# Exploring a minibinder's interface with a PqqD family chaperone

The starting design is an 87-residue minibinder that lays one of its strands alongside a strand of its target, an HPr-rel-A system PqqD family peptide chaperone from Halieaceae. All structures here, and all verdicts on whether a change strengthens, weakens or preserves binding, come from computation rather than measurement.

Target sequence: MTWRVHSAGKFYDPGEATVIYFDTRSGDTHLLSGFAAHILMLLEAQSMTTEHLVERVAADTDNGDAGKINDAVTAILDELLALDILKRD

Starting design: MIEIEEDESSGAVKLTARIKRKGKRDIVLRVLFPKLDIKHAKKFIEGLRGFPEIYKELEPDVDEEDLEGIDKALEEIIKKIKKLKKQ

In strand 3, binder V28, R30 and L32 form backbone hydrogen bonds with target T29, L31 and S33. The side chain of binder L32 sits among target L32, A36, I76, E79 and L80. In the following loop, binder D37 hydrogen-bonds to target S33 and the backbone of F35. From helix 1, binder F44, L48, F51, I54 and L58 cover a largely nonpolar target surface that includes Y12, I20, F22 and L31. Salt bridges join binder K14 to target E79 and binder R30 to target D28.

Each candidate is made from, and compared with, the best design so far, called the baseline.

1. Binder L74→A, in helix 2, is predicted to bind more weakly. The leucine only grazes target L31, and alanine makes no lasting contact, yet binder D37 also loses its hold on target S33, and binder P34 leaves target A36. The leucine may therefore act mainly within the binder, supporting the residues that meet the target. The starting design remains the baseline.

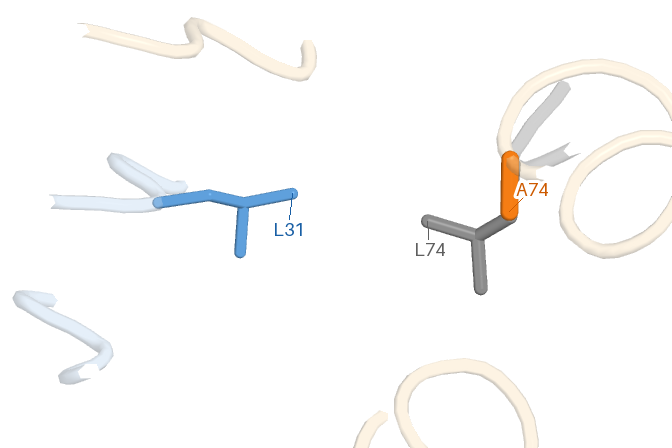
Binder L74→A beside target L31, with the old side chain in gray, the new one in orange and the target in blue. Dashes in these pictures mark polar contacts in a single prediction; the text goes by what most predictions agree on, which may be fewer bonds.

2. Binder K43→R, in helix 1, leaves predicted affinity essentially unchanged. Lysine brushes target E16, A17 and T18, and arginine is similarly peripheral to A17 and T18. One long, positive side chain replaces another without forming a firm interaction, and the baseline keeps lysine.

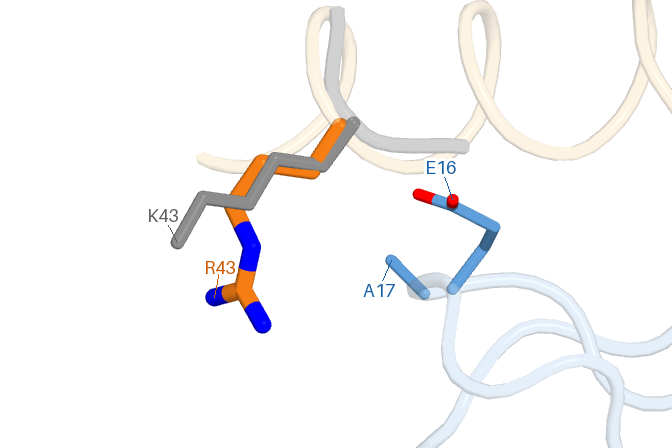
Binder K43→R with target E16 and A17.

3. Binder L29→E, in strand 3, is computed to be strongly unfavorable. Leucine rests against target T29, but the glutamate variant cannot be placed reliably on the target, so its contacts are unknown. A plausible cause is the cost of putting a charge in a sheltered, nonpolar position. The replacement is dropped.

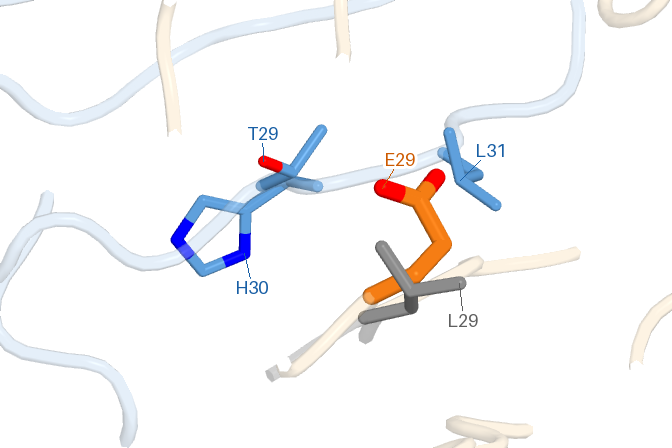
Binder L29→E, laid onto the earlier design's pose, with target T29, H30 and L31.

4. With binder L29→R at the same strand position, predicted affinity is far lower. Again there is no dependable bound arrangement to compare with leucine's contact on target T29. Since both charges fare badly, the problem is probably the loss of hydrophobic character rather than the sign of the charge. Leucine stays.

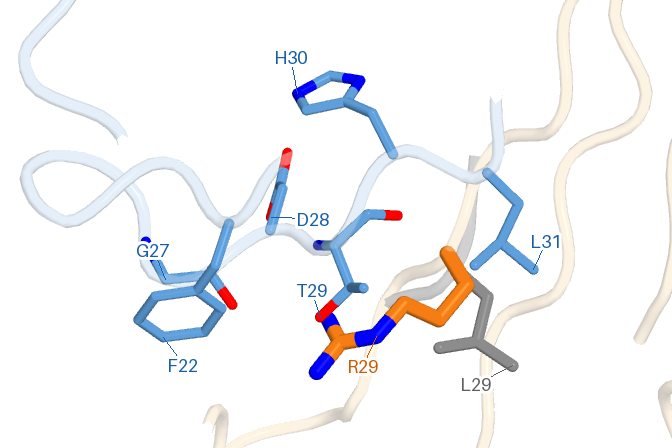
Binder L29→R, superimposed on the earlier design's pose, with target F22 and G27 through L31.

5. Binder L32→W, in strand 3, is predicted to bind more weakly. Tryptophan preserves the backbone hydrogen bonds and most of leucine's neighbors, but exchanges target L80 for L83. Binder L36 meanwhile leaves target A72, and binder D37 leaves target S33. The large ring seems to fit only by disturbing the adjoining loop, and it is not adopted.

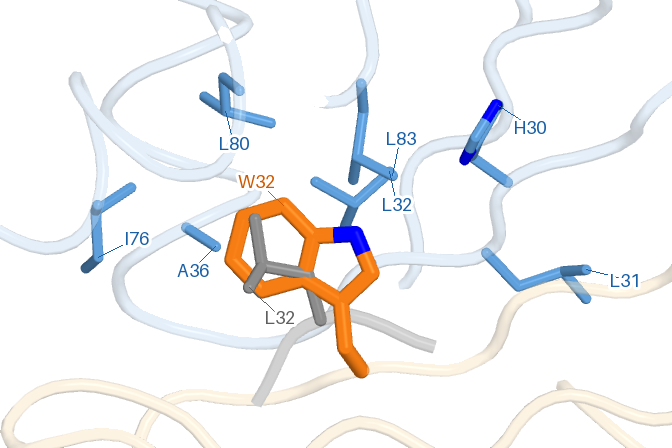
Binder L32→W among target H30, L31, L32, A36, I76, L80 and L83.

6. Binder V28→I, in strand 3, is computed to be neutral. Both residues lie against target D28 and pair with the backbone of target T29. Both are also beta-branched, a shape that suits strands, and the extra carbon finds no new partner. The baseline retains valine.

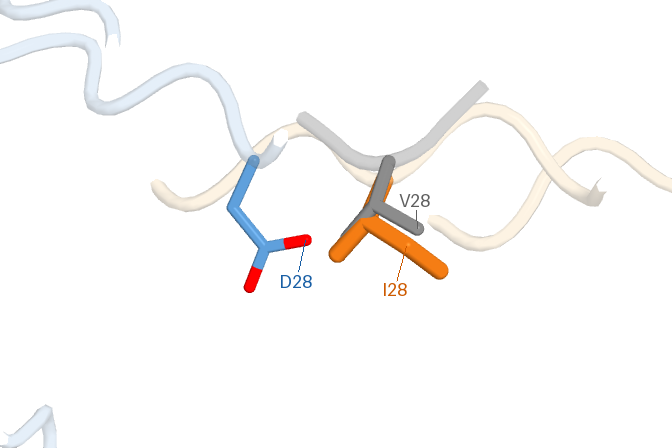
Binder V28→I next to target D28.

7. This candidate combines binder A12→I in strand 2 with V31→Y in strand 3, and its predicted affinity is lower. Alanine scarcely reaches target A75 and I76, whereas isoleucine engages both, along with E79. Tyrosine keeps valine's contact with target L31. However, binder L32, P34 and D37 lose packing against target L80, A36 and S33, respectively. Added bulk may disturb the existing fit, though neither replacement can be blamed alone. Both are discarded.

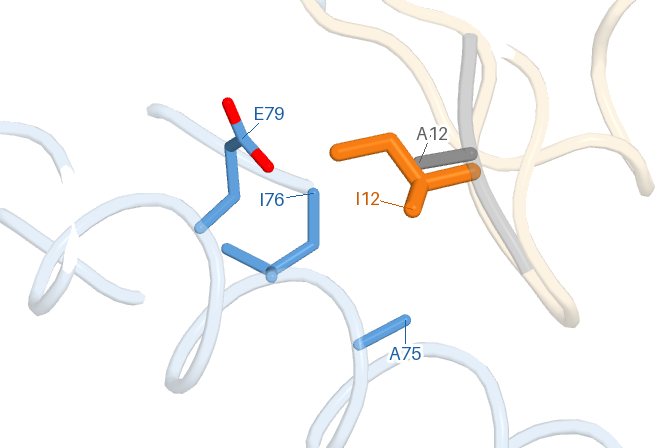
Binder A12→I with target A75, I76 and E79.

8. Binder G11→Y, in a loop, is predicted to bind much more tightly. Glycine, having no side chain, only skims target A75. Tyrosine lies against D71, A72 and A75 on a target helix and hydrogen-bonds to D71, while binder D37 gains a hydrogen bond to the backbone of target G34. A broad ring with a polar tip appears well matched to small alanines beside an aspartate. This candidate becomes the baseline.

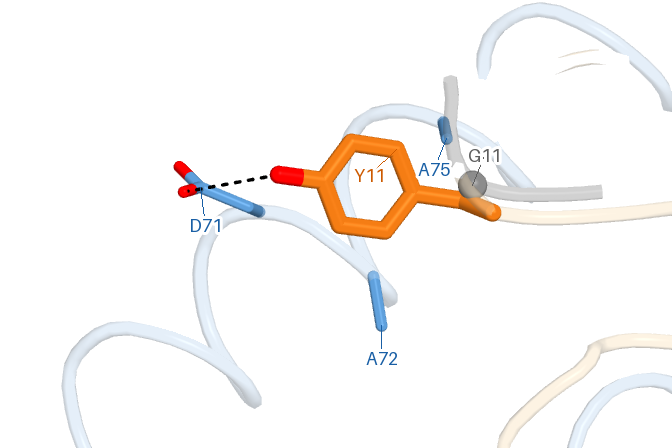
Binder G11→Y with target D71, A72 and A75.

9. Binder L32→F and F33→G, together in strand 3, are computed to be strongly unfavorable. At position 32, phenylalanine reaches target L83 but gives up A36, I76 and the backbone hydrogen bond to S33. Glycine loses the contact that binder F33 makes with target S33, and binder D37 loses its bond to target G34. Glycine's flexibility could loosen this end of the strand, although the two effects are not separated. The baseline stands.

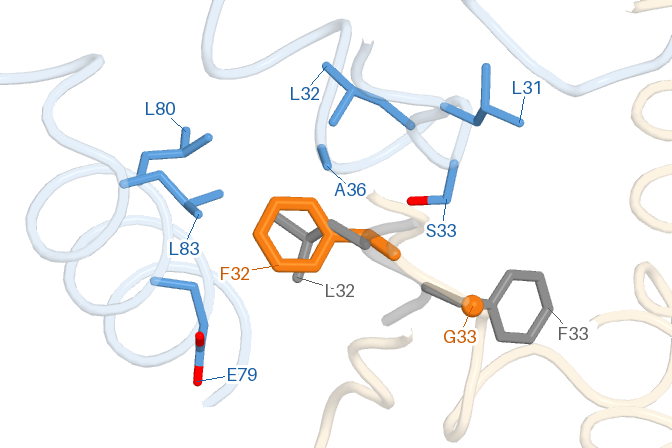
Binder L32→F and F33→G with target L31, L32, S33, A36, E79, L80 and L83.

10. For binder R30→H, in strand 3, predicted affinity is about the same. The salt bridge to target D28 gives way to a hydrogen bond. Histidine keeps the backbone pairing and the contact with target H30, and also meets target L83. These interactions may compensate, suggesting that a full positive charge is dispensable here. Arginine is carried forward.

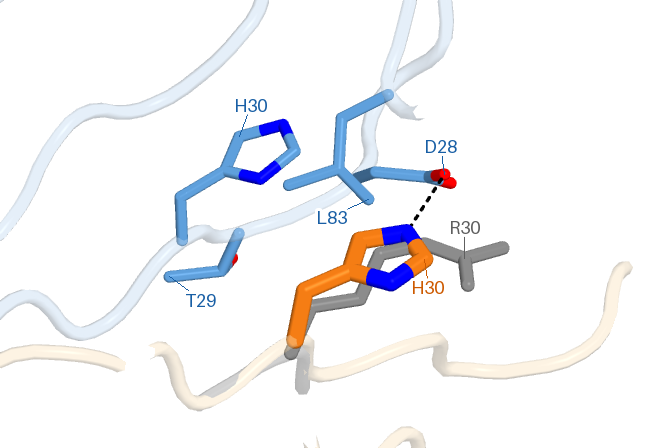
Binder R30→H with target D28, T29, H30 and L83.

11. Binder F33→N, in strand 3, is predicted to bind far more weakly. Asparagine does not maintain phenylalanine's contact with target S33. Binder Y11 also slips off target A72 and A75, and binder P34 off target A36. Such scattered losses from a single replacement suggest that the aromatic ring helps hold this region of the binder in shape. Phenylalanine stays.

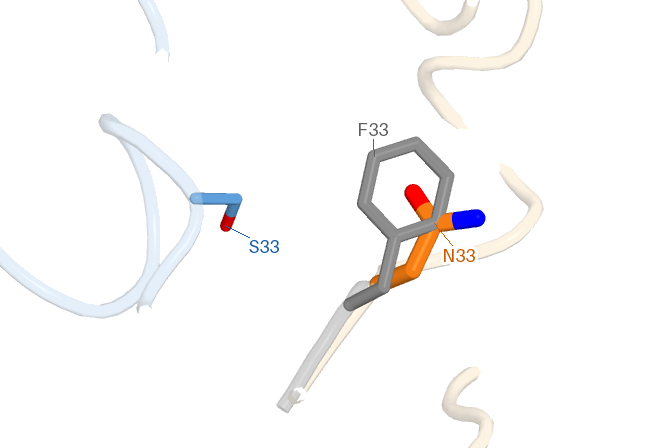
Binder F33→N beside target S33.

12. With the binder loop replacements R25→Q and D37→S, predicted affinity is much lower. Position 25 makes only glancing contact with target S26 either way. Serine 37, however, loses all of aspartate's hydrogen bonds and packing with target S33, G34 and F35, and binder Y11 and F33 lose contacts too. A carboxylate suits the exposed backbone NH groups at the start of a helix, making D37→S the likelier cause, though it is not tested alone. Neither replacement is kept.

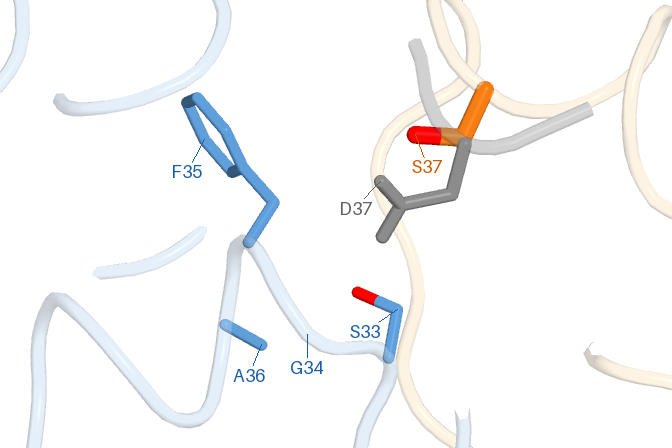
Binder D37→S with target S33, G34, F35 and A36.

13. Binder L29→Q, in strand 3, is computed to be highly unfavorable. Leucine's packing against target T29 dwindles to faint contact with T29 and L31, and binder Y11, P34 and D37 each lose some packing. Glutamine is uncharged, so charge alone cannot explain the results at this position. All three polar substitutes may undermine nonpolar packing that steadies the strand. The baseline is unchanged.

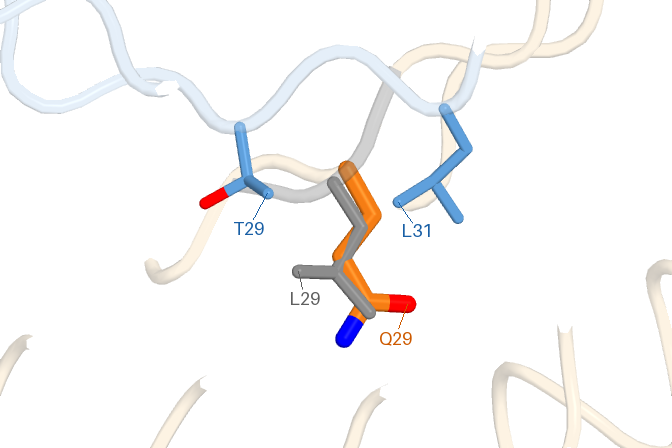
Binder L29→Q with target T29 and L31.

14. Binder P34→S in strand 3, combined with L58→I in helix 1, is predicted to bind more tightly. Serine keeps proline's contact with target F35, gives up A36 and I76, and forms a hydrogen bond from its backbone to target S33. Isoleucine meets target Y12 and F22 just as leucine does. Proline has no backbone NH to donate, so supplying one is a plausible explanation, but a contribution from L58→I cannot be excluded. Both replacements enter the baseline.

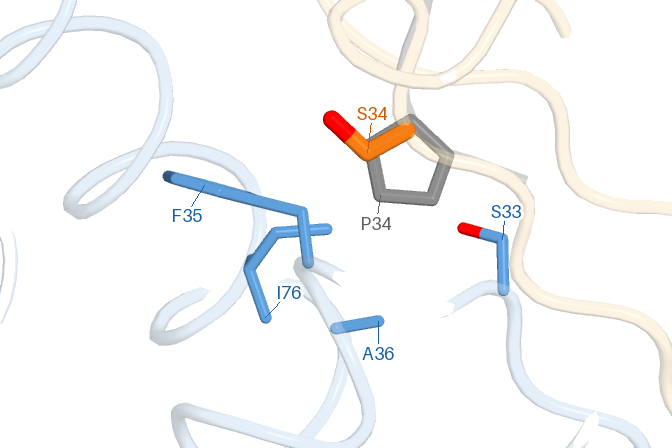
Binder P34→S with target S33, F35, A36 and I76.

15. Pairing binder L32→F with F33→H, both in strand 3, gives lower predicted affinity. Phenylalanine 32 keeps the backbone pairing but, like tryptophan earlier, trades target L80 for L83. Histidine stays against target S33 and adds a hydrogen bond to it. Elsewhere, binder S34 leaves target F35, and binder F44 loses its bond to target T18 while regaining target L31. These mixed changes do not single out a cause. The pair is set aside.

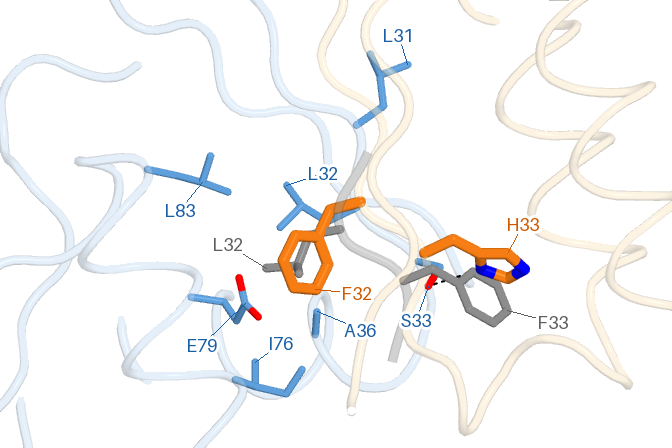
Binder L32→F and F33→H with target L31, L32, S33, A36, I76, E79 and L83.

16. Binder S34→A, in strand 3, is predicted to bind about as tightly as the baseline. Alanine preserves the backbone hydrogen bond to target S33 and the contact with F35, and also touches I76. The serine hydroxyl thus seems unnecessary, consistent with the backbone NH being the useful feature. Serine is retained.

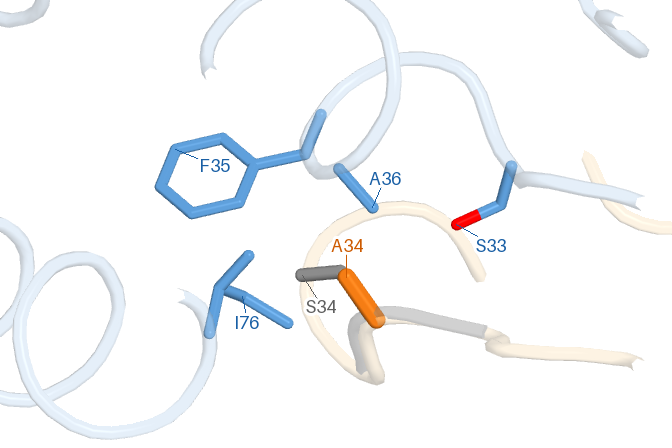
Binder S34→A with target S33, F35, A36 and I76.

The best design overall is candidate 14, which carries G11→Y, P34→S and L58→I. It is predicted to bind much more tightly than the starting design, and its interface is modelled with confidence.

Final design: MIEIEEDESSYAVKLTARIKRKGKRDIVLRVLFSKLDIKHAKKFIEGLRGFPEIYKEIEPDVDEEDLEGIDKALEEIIKKIKKLKKQ

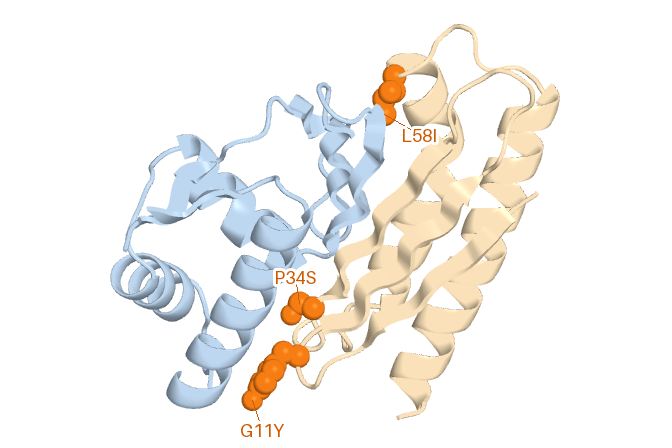
The whole final complex, with the target in pale blue, the binder in pale orange and the side chains that differ from the start as orange spheres.

For this target, the predictions favor a binder strand paired with target T29 through S33, backed by a helix whose hydrophobic side chains cover target Y12, I20, F22 and L31. Along the binder strand, they favor leucine at 29 and 32 and phenylalanine at 33. Binder position 28 accepts valine or isoleucine, and 30 accepts arginine or histidine as a partner for target D28. At binder position 34, a small residue with a free backbone NH appears suitable, although it is tested only alongside I58.

In the binder's loops, the clearest predicted gain comes from tyrosine at 11, reaching the target helix around D71 and A72. Aspartate at binder position 37 appears worth preserving for its hydrogen bonds to target S33 through F35.

The predictions argue against polar or charged residues at binder position 29, small or polar ones at 33, aromatic rings at 32, and trimming L74 to alanine. Enlarging binder positions 12 and 31 together is also disfavored. New contacts seem to help most when they leave the paired strand and its neighboring loop seated on the target.